Fitting a minibinder to the chaperone TorD

A surface that mixes oily side chains with charged ones poses a chemical problem: a binder must cover the first kind without cutting the second off from water and leaving them unpaired. Such a site lies on the chaperone protein TorD from Vibrio parahaemolyticus serotype O3:K6, the target for this ranked series of variants of a 63-residue minibinder. Nothing here is measured; structures and outcomes alike are computed predictions.

Target sequence: MQEVKAFNEKRAEIYWWFSSLFAKELSEKELETYHSVEIRSFLAGLGENESLKPAVDSLVDALNRLQDRNDAQLELAADFCELFLKTDKYGALPYASMYIGESGLLNDKPAEEMEKLMADFGVQVDENLKEPADHLAVELDFLGNMIIRSNELEQEKHMEEAFVKQNDFIQNQLMSWLPKFAEKCKQFDEFGFYLSVAQLLIAFCKLDSAYLLGE

Starting binder: MSEYSPPSRAYIRALESEDAMMAVVRILAETPSAVEFDDEELRPSTAQNWAKEALKRYLEANA

Predicted starting complex, target first:
């Protein structure tokens, strides 16, 4: 149980890390952190896993290309804006509602479902973020909260139930649309930093789902 | 194949080490959380606040 709880802390940190990358663009200072030995060692460690290695290699390649560019932060911020802030016609808007639905029109069902799940958990979207609850950054932050709160459970059968809920969330609220989101990133993110992050997230979700199922 | 066994150890060895994850924890400690709690007494459990506490414990252990 204690080893499971320690790993749950790391799982939560990873989902929160992904959330941070989709929540806003990187500042000059933040981008410099991604060139640090510490972050590069972390990425290399992720890349030891065969399922993660292709996406990690792509992400490291993108970071290396940024390190050699004079206006790297401005170009990456422009990628964030064009990809995630403007329109679905030329980007990959990071909301489940953009990819789930029968008519291809925006609907509130994914956002309403997320609001219900979050309300049952006693949380809400941070008011300063000003995004709907089905925004990728919100869904990932919430998943991290689900994981870390499960560490308050004392019985092994309750942790097993928590793992089922976490896997259901990954499948129903993330993997239901992340592949389509990544396809749009592939179409419109020519530089490939955010595409690589999306691909790494998907690969991580698959590994985590297998872990939660006891595979 | 057995339907139940305890989840295997971390499927990513780097995640077993607090030192390896500290770079991520430092980023999170400086990042506003996307989710907030309805009850102010639960605020220490937000991503950012959790990371700040984790960083504090790490720094104290290595002082």
């Amino acid at each position: 149980m204690q080893e499971v709880k320690a790993f749950n802390e790391k799982r939560a940190e990873i989902y929160w890390w992904f959330s941070s990358l989709f929540a806003k663009e990187l500042s000059e200072k933040e981008l410099e952190t991604y060139h640090s030995v510490e972050i590069r060692s972390f990425l290399a460690g992720l890349g030891e896993n065969e399922s993660l290695k292709p996406a990690v290699d792509s992400l490291v390649d993108a970071l290396n290309r940024l390190q050699d560019r004079n206006d790297a932060q401005l170009e990456l911020a422009a990628d964030f804006c064009e990809l995630f802030l403007k329109t679905d016609k030329y980007g990959a808007l990071p909301y489940a509602s953009m990819y789930i639905g029968e008519s291809g029109l925006l609907n509130d069902k994914p956002a309403e479902e997320m609001e219900k799940l979050m309300a049952d958990f006693g949380v809400q979207v941070d008011e300063n973020l000003k995004e709907p609850a089905d925004h990728l950054a919100v869904e990932l932050d919430f998943l991290g909260n689900m994981i870390i709160r499960s560490n308050e459970l004392e019985q092994e059968k309750h942790m097993e139930e928590a793992f089922v809920k976490q896997n259901d969330f990954i499948q129903n609220q993330l993997m239901s649309w992340l592949p389509k989101f990544a396809e749009k990133c592939k179409q419109f993110d020519e530089f490939g930093f955010y595409l690589s992050v999306a691909q790494l997230l998907i690969a991580f979700c698959k590994l985590d789902s297998a872990y939660l199922l006891g595979e | 194949m057995s339907e139940y066994s305890p989840p295997s150890r971390a499927y990513i060895r780097a995640l077993e080490s607090e030192d390896a994850m500290m770079a991520v924890v430092r980023i999170l400690a400086e990042t506003p959380s996307a989710v907030e709690f309805d009850d102010e007494e639960l605020r220490p459990s937000t991503a950012q606040n959790w990371a700040k506490e984790a960083l504090k414990r790490y720094l104290e252990a290595n002082a």

Each design is compared with the current lead, the best binder up to that point.

What does L28→F + A34→N + W50→H do to the starting binder? L28 rests on target E13 and W16, A34 sits in a loop against target D126, V138 and D141, and W50 spans target E9, E13, W16 and I148.

Result: The combination is predicted to be harmful. N34 adds hydrogen bonds to target S19, A137 and D141, F28 reaches target W17, and H50 bonds to target E13 but loses I148. The new bonds may not repay the cost of burying polar groups, though no single edit can be blamed.

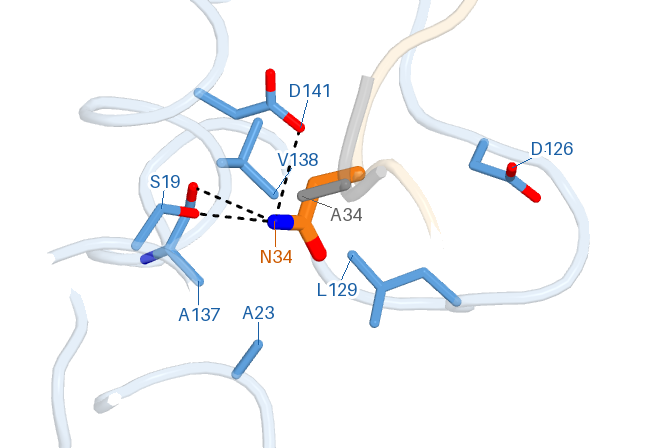
A34→N, with the old side chain gray, the new one orange, and target residues including S19, A137 and D141 blue. Each close-up shows one of several predicted models, with close polar atoms joined by dashes; the text goes by what most predictions agree on, which may be fewer bonds.

How about E16→D + T46→S? E16, in the first helix, has no steady partner, and loop residue T46 only grazes target N145.

Result: This design scores above the start and becomes the current lead. D16 just brushes target K10, and S46 still grazes target N145, so the contacts do not explain the gain.

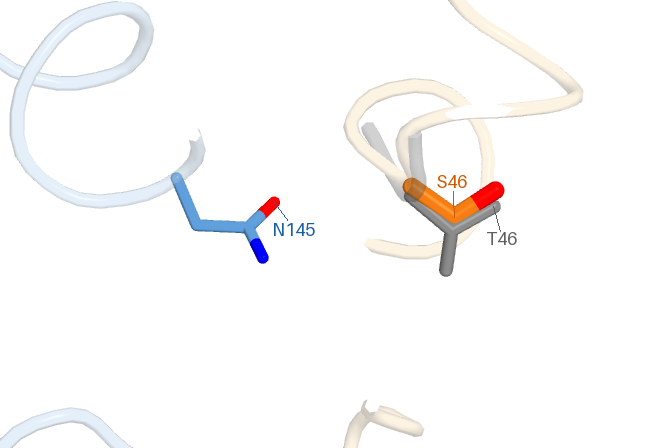
T46→S beside target N145.

What follows from A14→Q? This first-helix alanine lightly touches target G45, L46 and N49.

Result: The edit is predicted to be slightly harmful. Q14 hydrogen-bonds to the backbone of target G45, but binder Y11 loses target F204, and binder L15 loses target F7 and K10. The longer side chain may nudge the helix out of place.

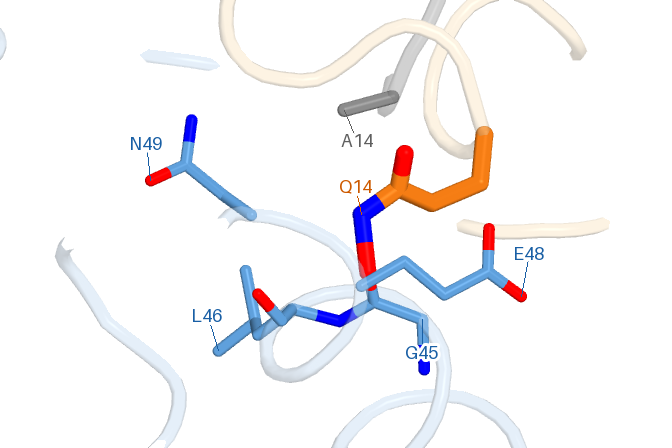
A14→Q near target G45, L46 and N49, with the old binder overlaid on the new pose.

How does Y4→I + Y11→K fare? Y4 leans on target Y211. Y11, in the first helix, nestles among target F7, F204, L207 and Y211 and hydrogen-bonds to D208.

Result: It scores below the current lead. I4 moves to a patch around target M159 and F163, while K11 makes only a backbone hydrogen bond to target N49. Removing a ring from that hydrophobic cluster is the likely cost, although the edits are not separated.

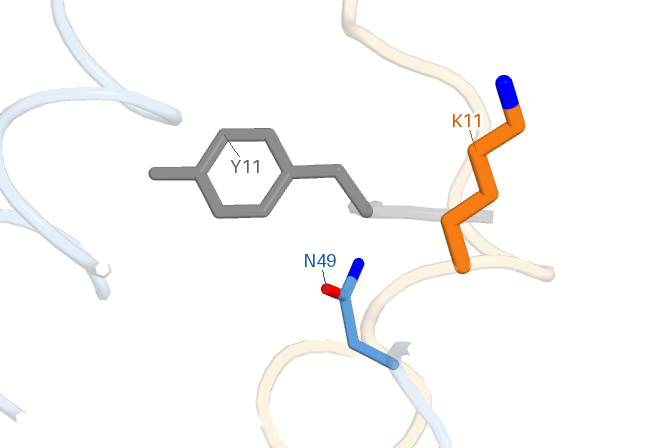
Y11→K and target N49, with the old binder overlaid on the new pose.

What happens with M21→I + E36→S + F37→Y? M21, in the second helix, touches target K10, E13, I14 and F42. On the binder's strand, E36 pairs with target Q124 near the acidic D126 and E127, and F37 lies on target V123.

Result: The set is predicted to be harmless, and the current lead stays. S36 keeps the backbone pairing and removes a like charge, and Y37 hydrogen-bonds to target N145, but I21 loses target F42. Gains and losses may cancel.

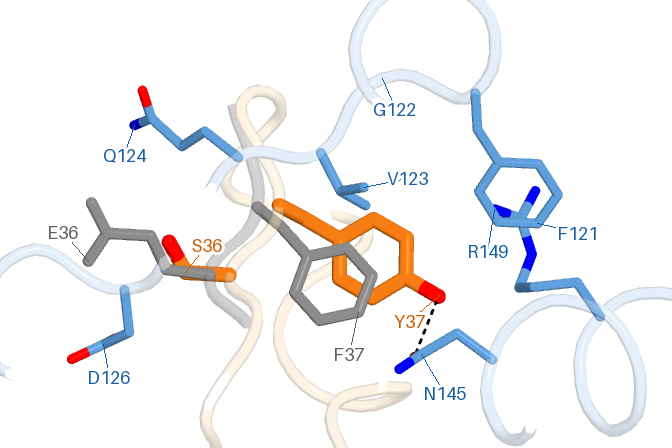
E36→S + F37→Y among target V123, Q124, D126, N145 and R149.

And A20→W + A34→M + S45→N? A20 sits against target F42, A34 against target V138 and D141, and S45 skims target W16, N145, I148 and R149.

Result: This design scores far below the current lead. The binder can no longer be placed reliably, so its new contacts are unknown. Tryptophan may be too large for the space at position 20, but the other edits could contribute.

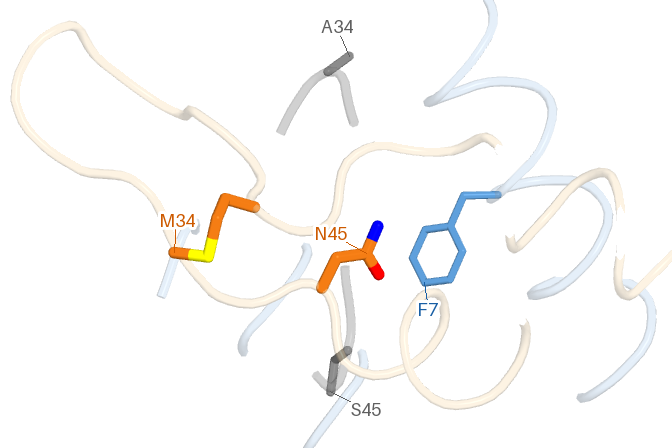
A34→M + S45→N with target F7, the old binder overlaid on the new pose.

Where does L28→Y + A34→L land? L28 contacts target E13 and W16, while the backbone of A34 hydrogen-bonds to target D126 and D141.

Result: It scores about level with the current lead and is not kept. Y28 adds target W17, and L34 retains the backbone bonds while reaching target L129 and A137. Binder Y11 loses several hydrophobic neighbours, perhaps offsetting the extra packing.

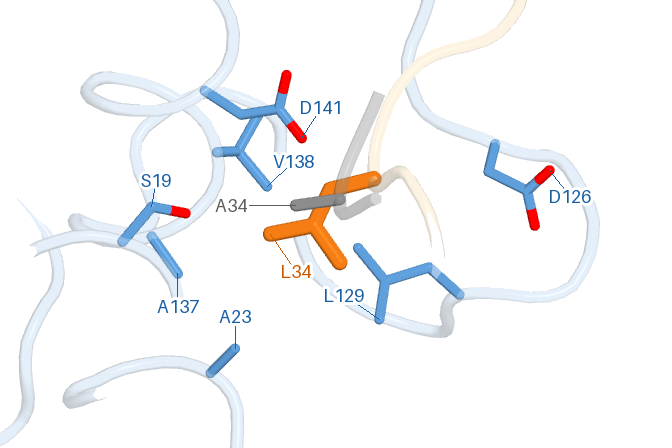
A34→L near target D126, L129, A137 and D141.

What about M21→I + F37→Y + S45→F? M21 lies against target K10, E13, I14 and F42, and F37 against target V123. S45, in the third helix, hardly reaches target I148 and R149.

Result: The trio is predicted to be slightly helpful and is carried forward. F45 covers target I148, R149 and E152, Y37 bonds to target N145, and I21 keeps target I14 and F42. A ring plausibly fills space that serine leaves empty. The earlier design with I21 and Y37 also changed position 36, however, so F45 cannot take sole credit.

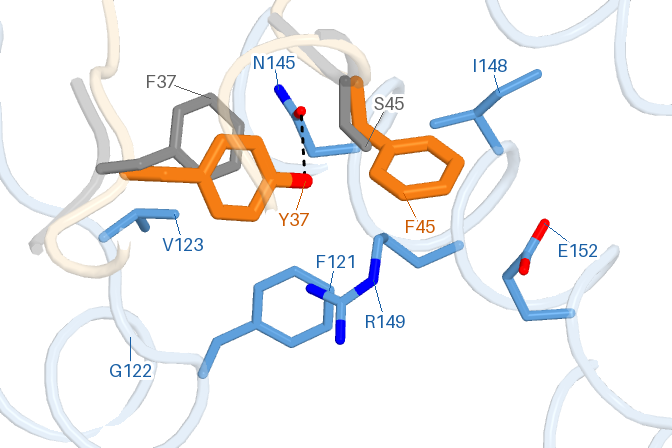
F37→Y + S45→F with target V123, N145, I148, R149 and E152.

What is the effect of P7→E? This proline, early in the first helix, touches target Y211.

Result: The design scores above the current lead and replaces it. E7 lies against target L207, binder S5 pairs backbones with target E215, and binder Y4 settles on target Y211. Removing the rigid proline may let this end of the chain fit more closely; no salt bridge appears for the new charge.

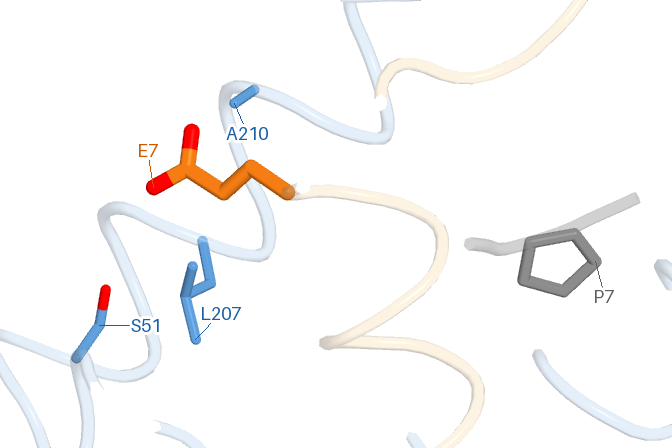
P7→E near target S51, L207 and A210, with the old binder overlaid on the new pose.

How does I27→W compare? I27, in the second helix, meets target T33, Y34 and I39.

Result: The edit is predicted to be harmless, but is not adopted. W27 keeps target Y34, exchanges T33 and I39 for L26 and E30, and hydrogen-bonds to target S20. It looks like an even trade.

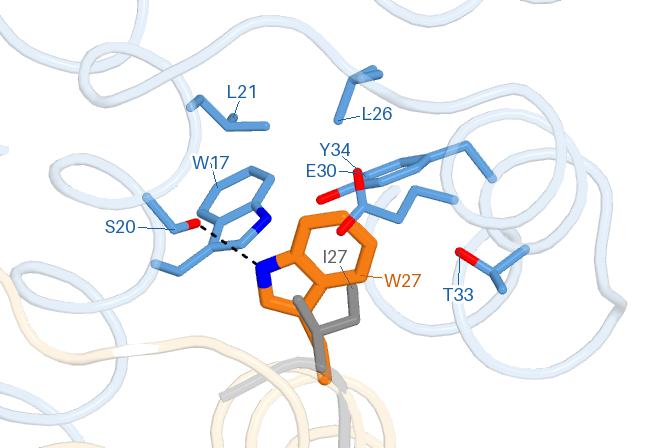
I27→W among target S20, L26, E30 and Y34.

What comes of I12→W + E36→H? I12 touches target F7 and Y211, and E36 pairs backbones with target Q124, close to the like-charged D126.

Result: Together they are predicted to be harmful. W12 adds target E3 and V4, and H36 keeps the pairing, but binder Y4 and E7 lose target Y211 and L207, respectively. The bulky ring may unseat the first helix, though H36 cannot be excluded as a cause.

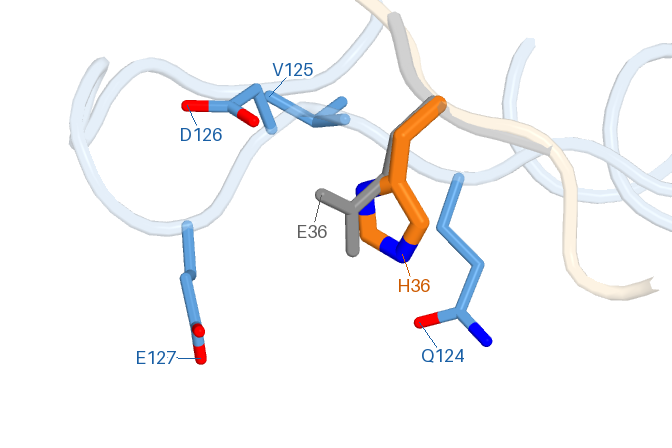
E36→H beside target Q124, V125, D126 and E127.

How do I27→L + V35→I play out? I27 rests on target T33, Y34 and I39, and strand residue V35 on target M118 and D141.

Result: The design scores on a par with the current lead, which stands. L27 keeps the same partners and I35 adds target V123 and N145. Losses elsewhere, including the backbone pairing of binder S5, may balance that addition.

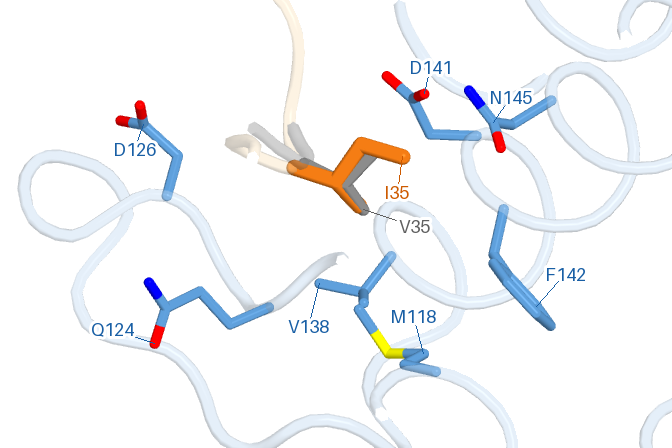
V35→I near target M118, D141 and N145.

What does L28→W + T31→S + Y37→L bring? L28 touches target E13 and W16, and loop residue T31 touches target S20. Y37 lies along target V123 and R149 and bonds to N145.

Result: These edits are predicted to be harmless, and none is retained. W28 spreads onto target W17 and S20, S31 makes only glancing contact, and L37 keeps just target V123. The larger ring may compensate for the smaller side chains.

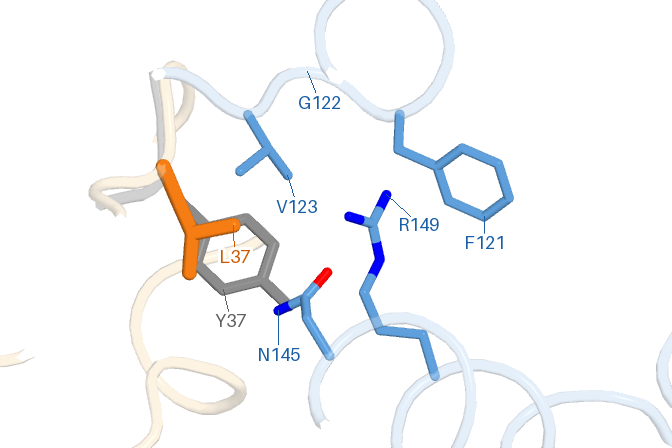
Y37→L with target V123, N145 and R149.

What of Y11→F + I21→F? Y11 sits among target F7, F204, L207 and Y211 with a hydrogen bond to D208, and I21 touches target I14.

Result: The pair scores about the same, leaving the current lead in place. F11 keeps the packing without the hydrogen bond, and F21 adds target K10, E13 and F42. The ring at position 11 seems to matter more than its hydroxyl, unless F21 masks a loss.

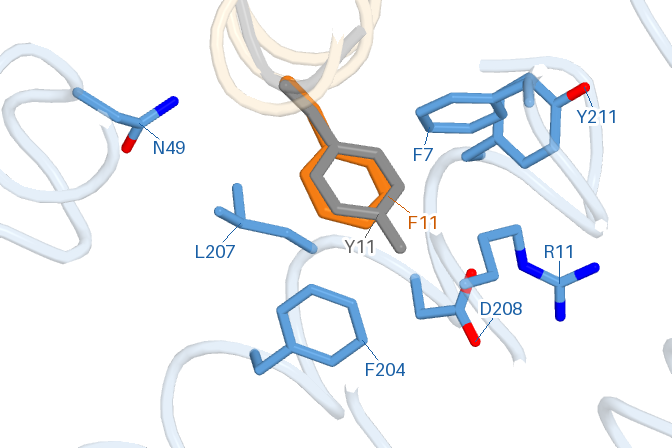
Y11→F among target F7, F204, L207, D208 and Y211.

And I27→L by itself? The isoleucine's neighbours are again target T33, Y34 and I39.

Result: It is predicted to be harmless, and the current lead is unchanged. Leucine meets the same residues, suggesting that this patch is indifferent to where the side chain branches.

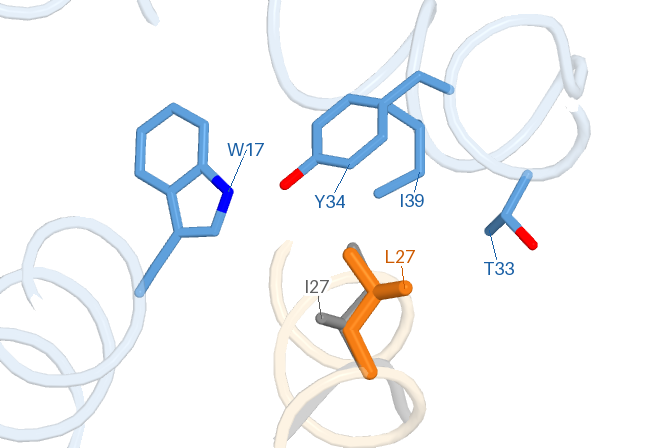
I27→L beside target W17, T33, Y34 and I39.

The best design overall carries P7→E + E16→D + M21→I + F37→Y + S45→F + T46→S. It scores far above the start, and its interface is predicted with confidence.

Final binder: MSEYSPESRAYIRALDSEDAIMAVVRILAETPSAVEYDDEELRPFSAQNWAKEALKRYLEANA

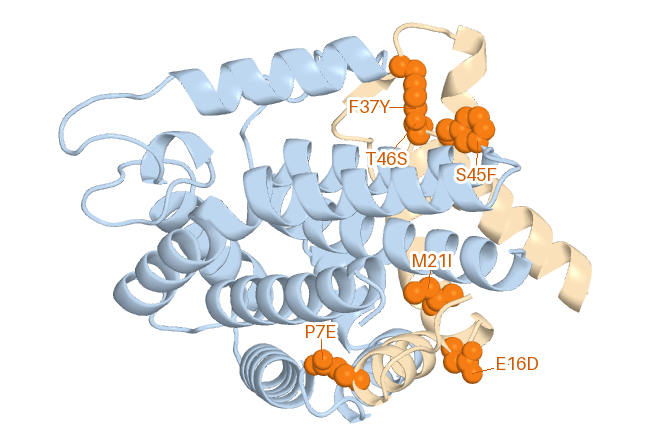
The whole final complex, with TorD pale blue, the binder pale orange, and side chains that differ from the start as orange spheres.

For this face of TorD, the predictions favor hydrophobic helix faces alongside a paired strand. In the first helix, that means an aromatic ring at binder position 11 against target F7, F204, L207 and Y211, supported by I12 and L15, with glutamate preferred to proline at 7. Binder positions 21, 27 and 28 accept various aliphatic or aromatic side chains, while binder V24 covers target W17 and F42, and binder W50 covers target W16 and I148.

Binder positions 34, 36 and 38 use their backbones to pair with target D126, Q124 and G122. Nearby, the predictions slightly favor a combination that includes tyrosine at 37 and phenylalanine at 45, facing target N145, I148 and R149.

They lean slightly against glutamine at binder position 14. Lysine at 11, tryptophan at 12 or 20, and histidine at 50 also deserve caution, although each appears only alongside other edits. Added hydrogen bonds alone do not ensure tighter predicted binding, particularly when existing packing is lost.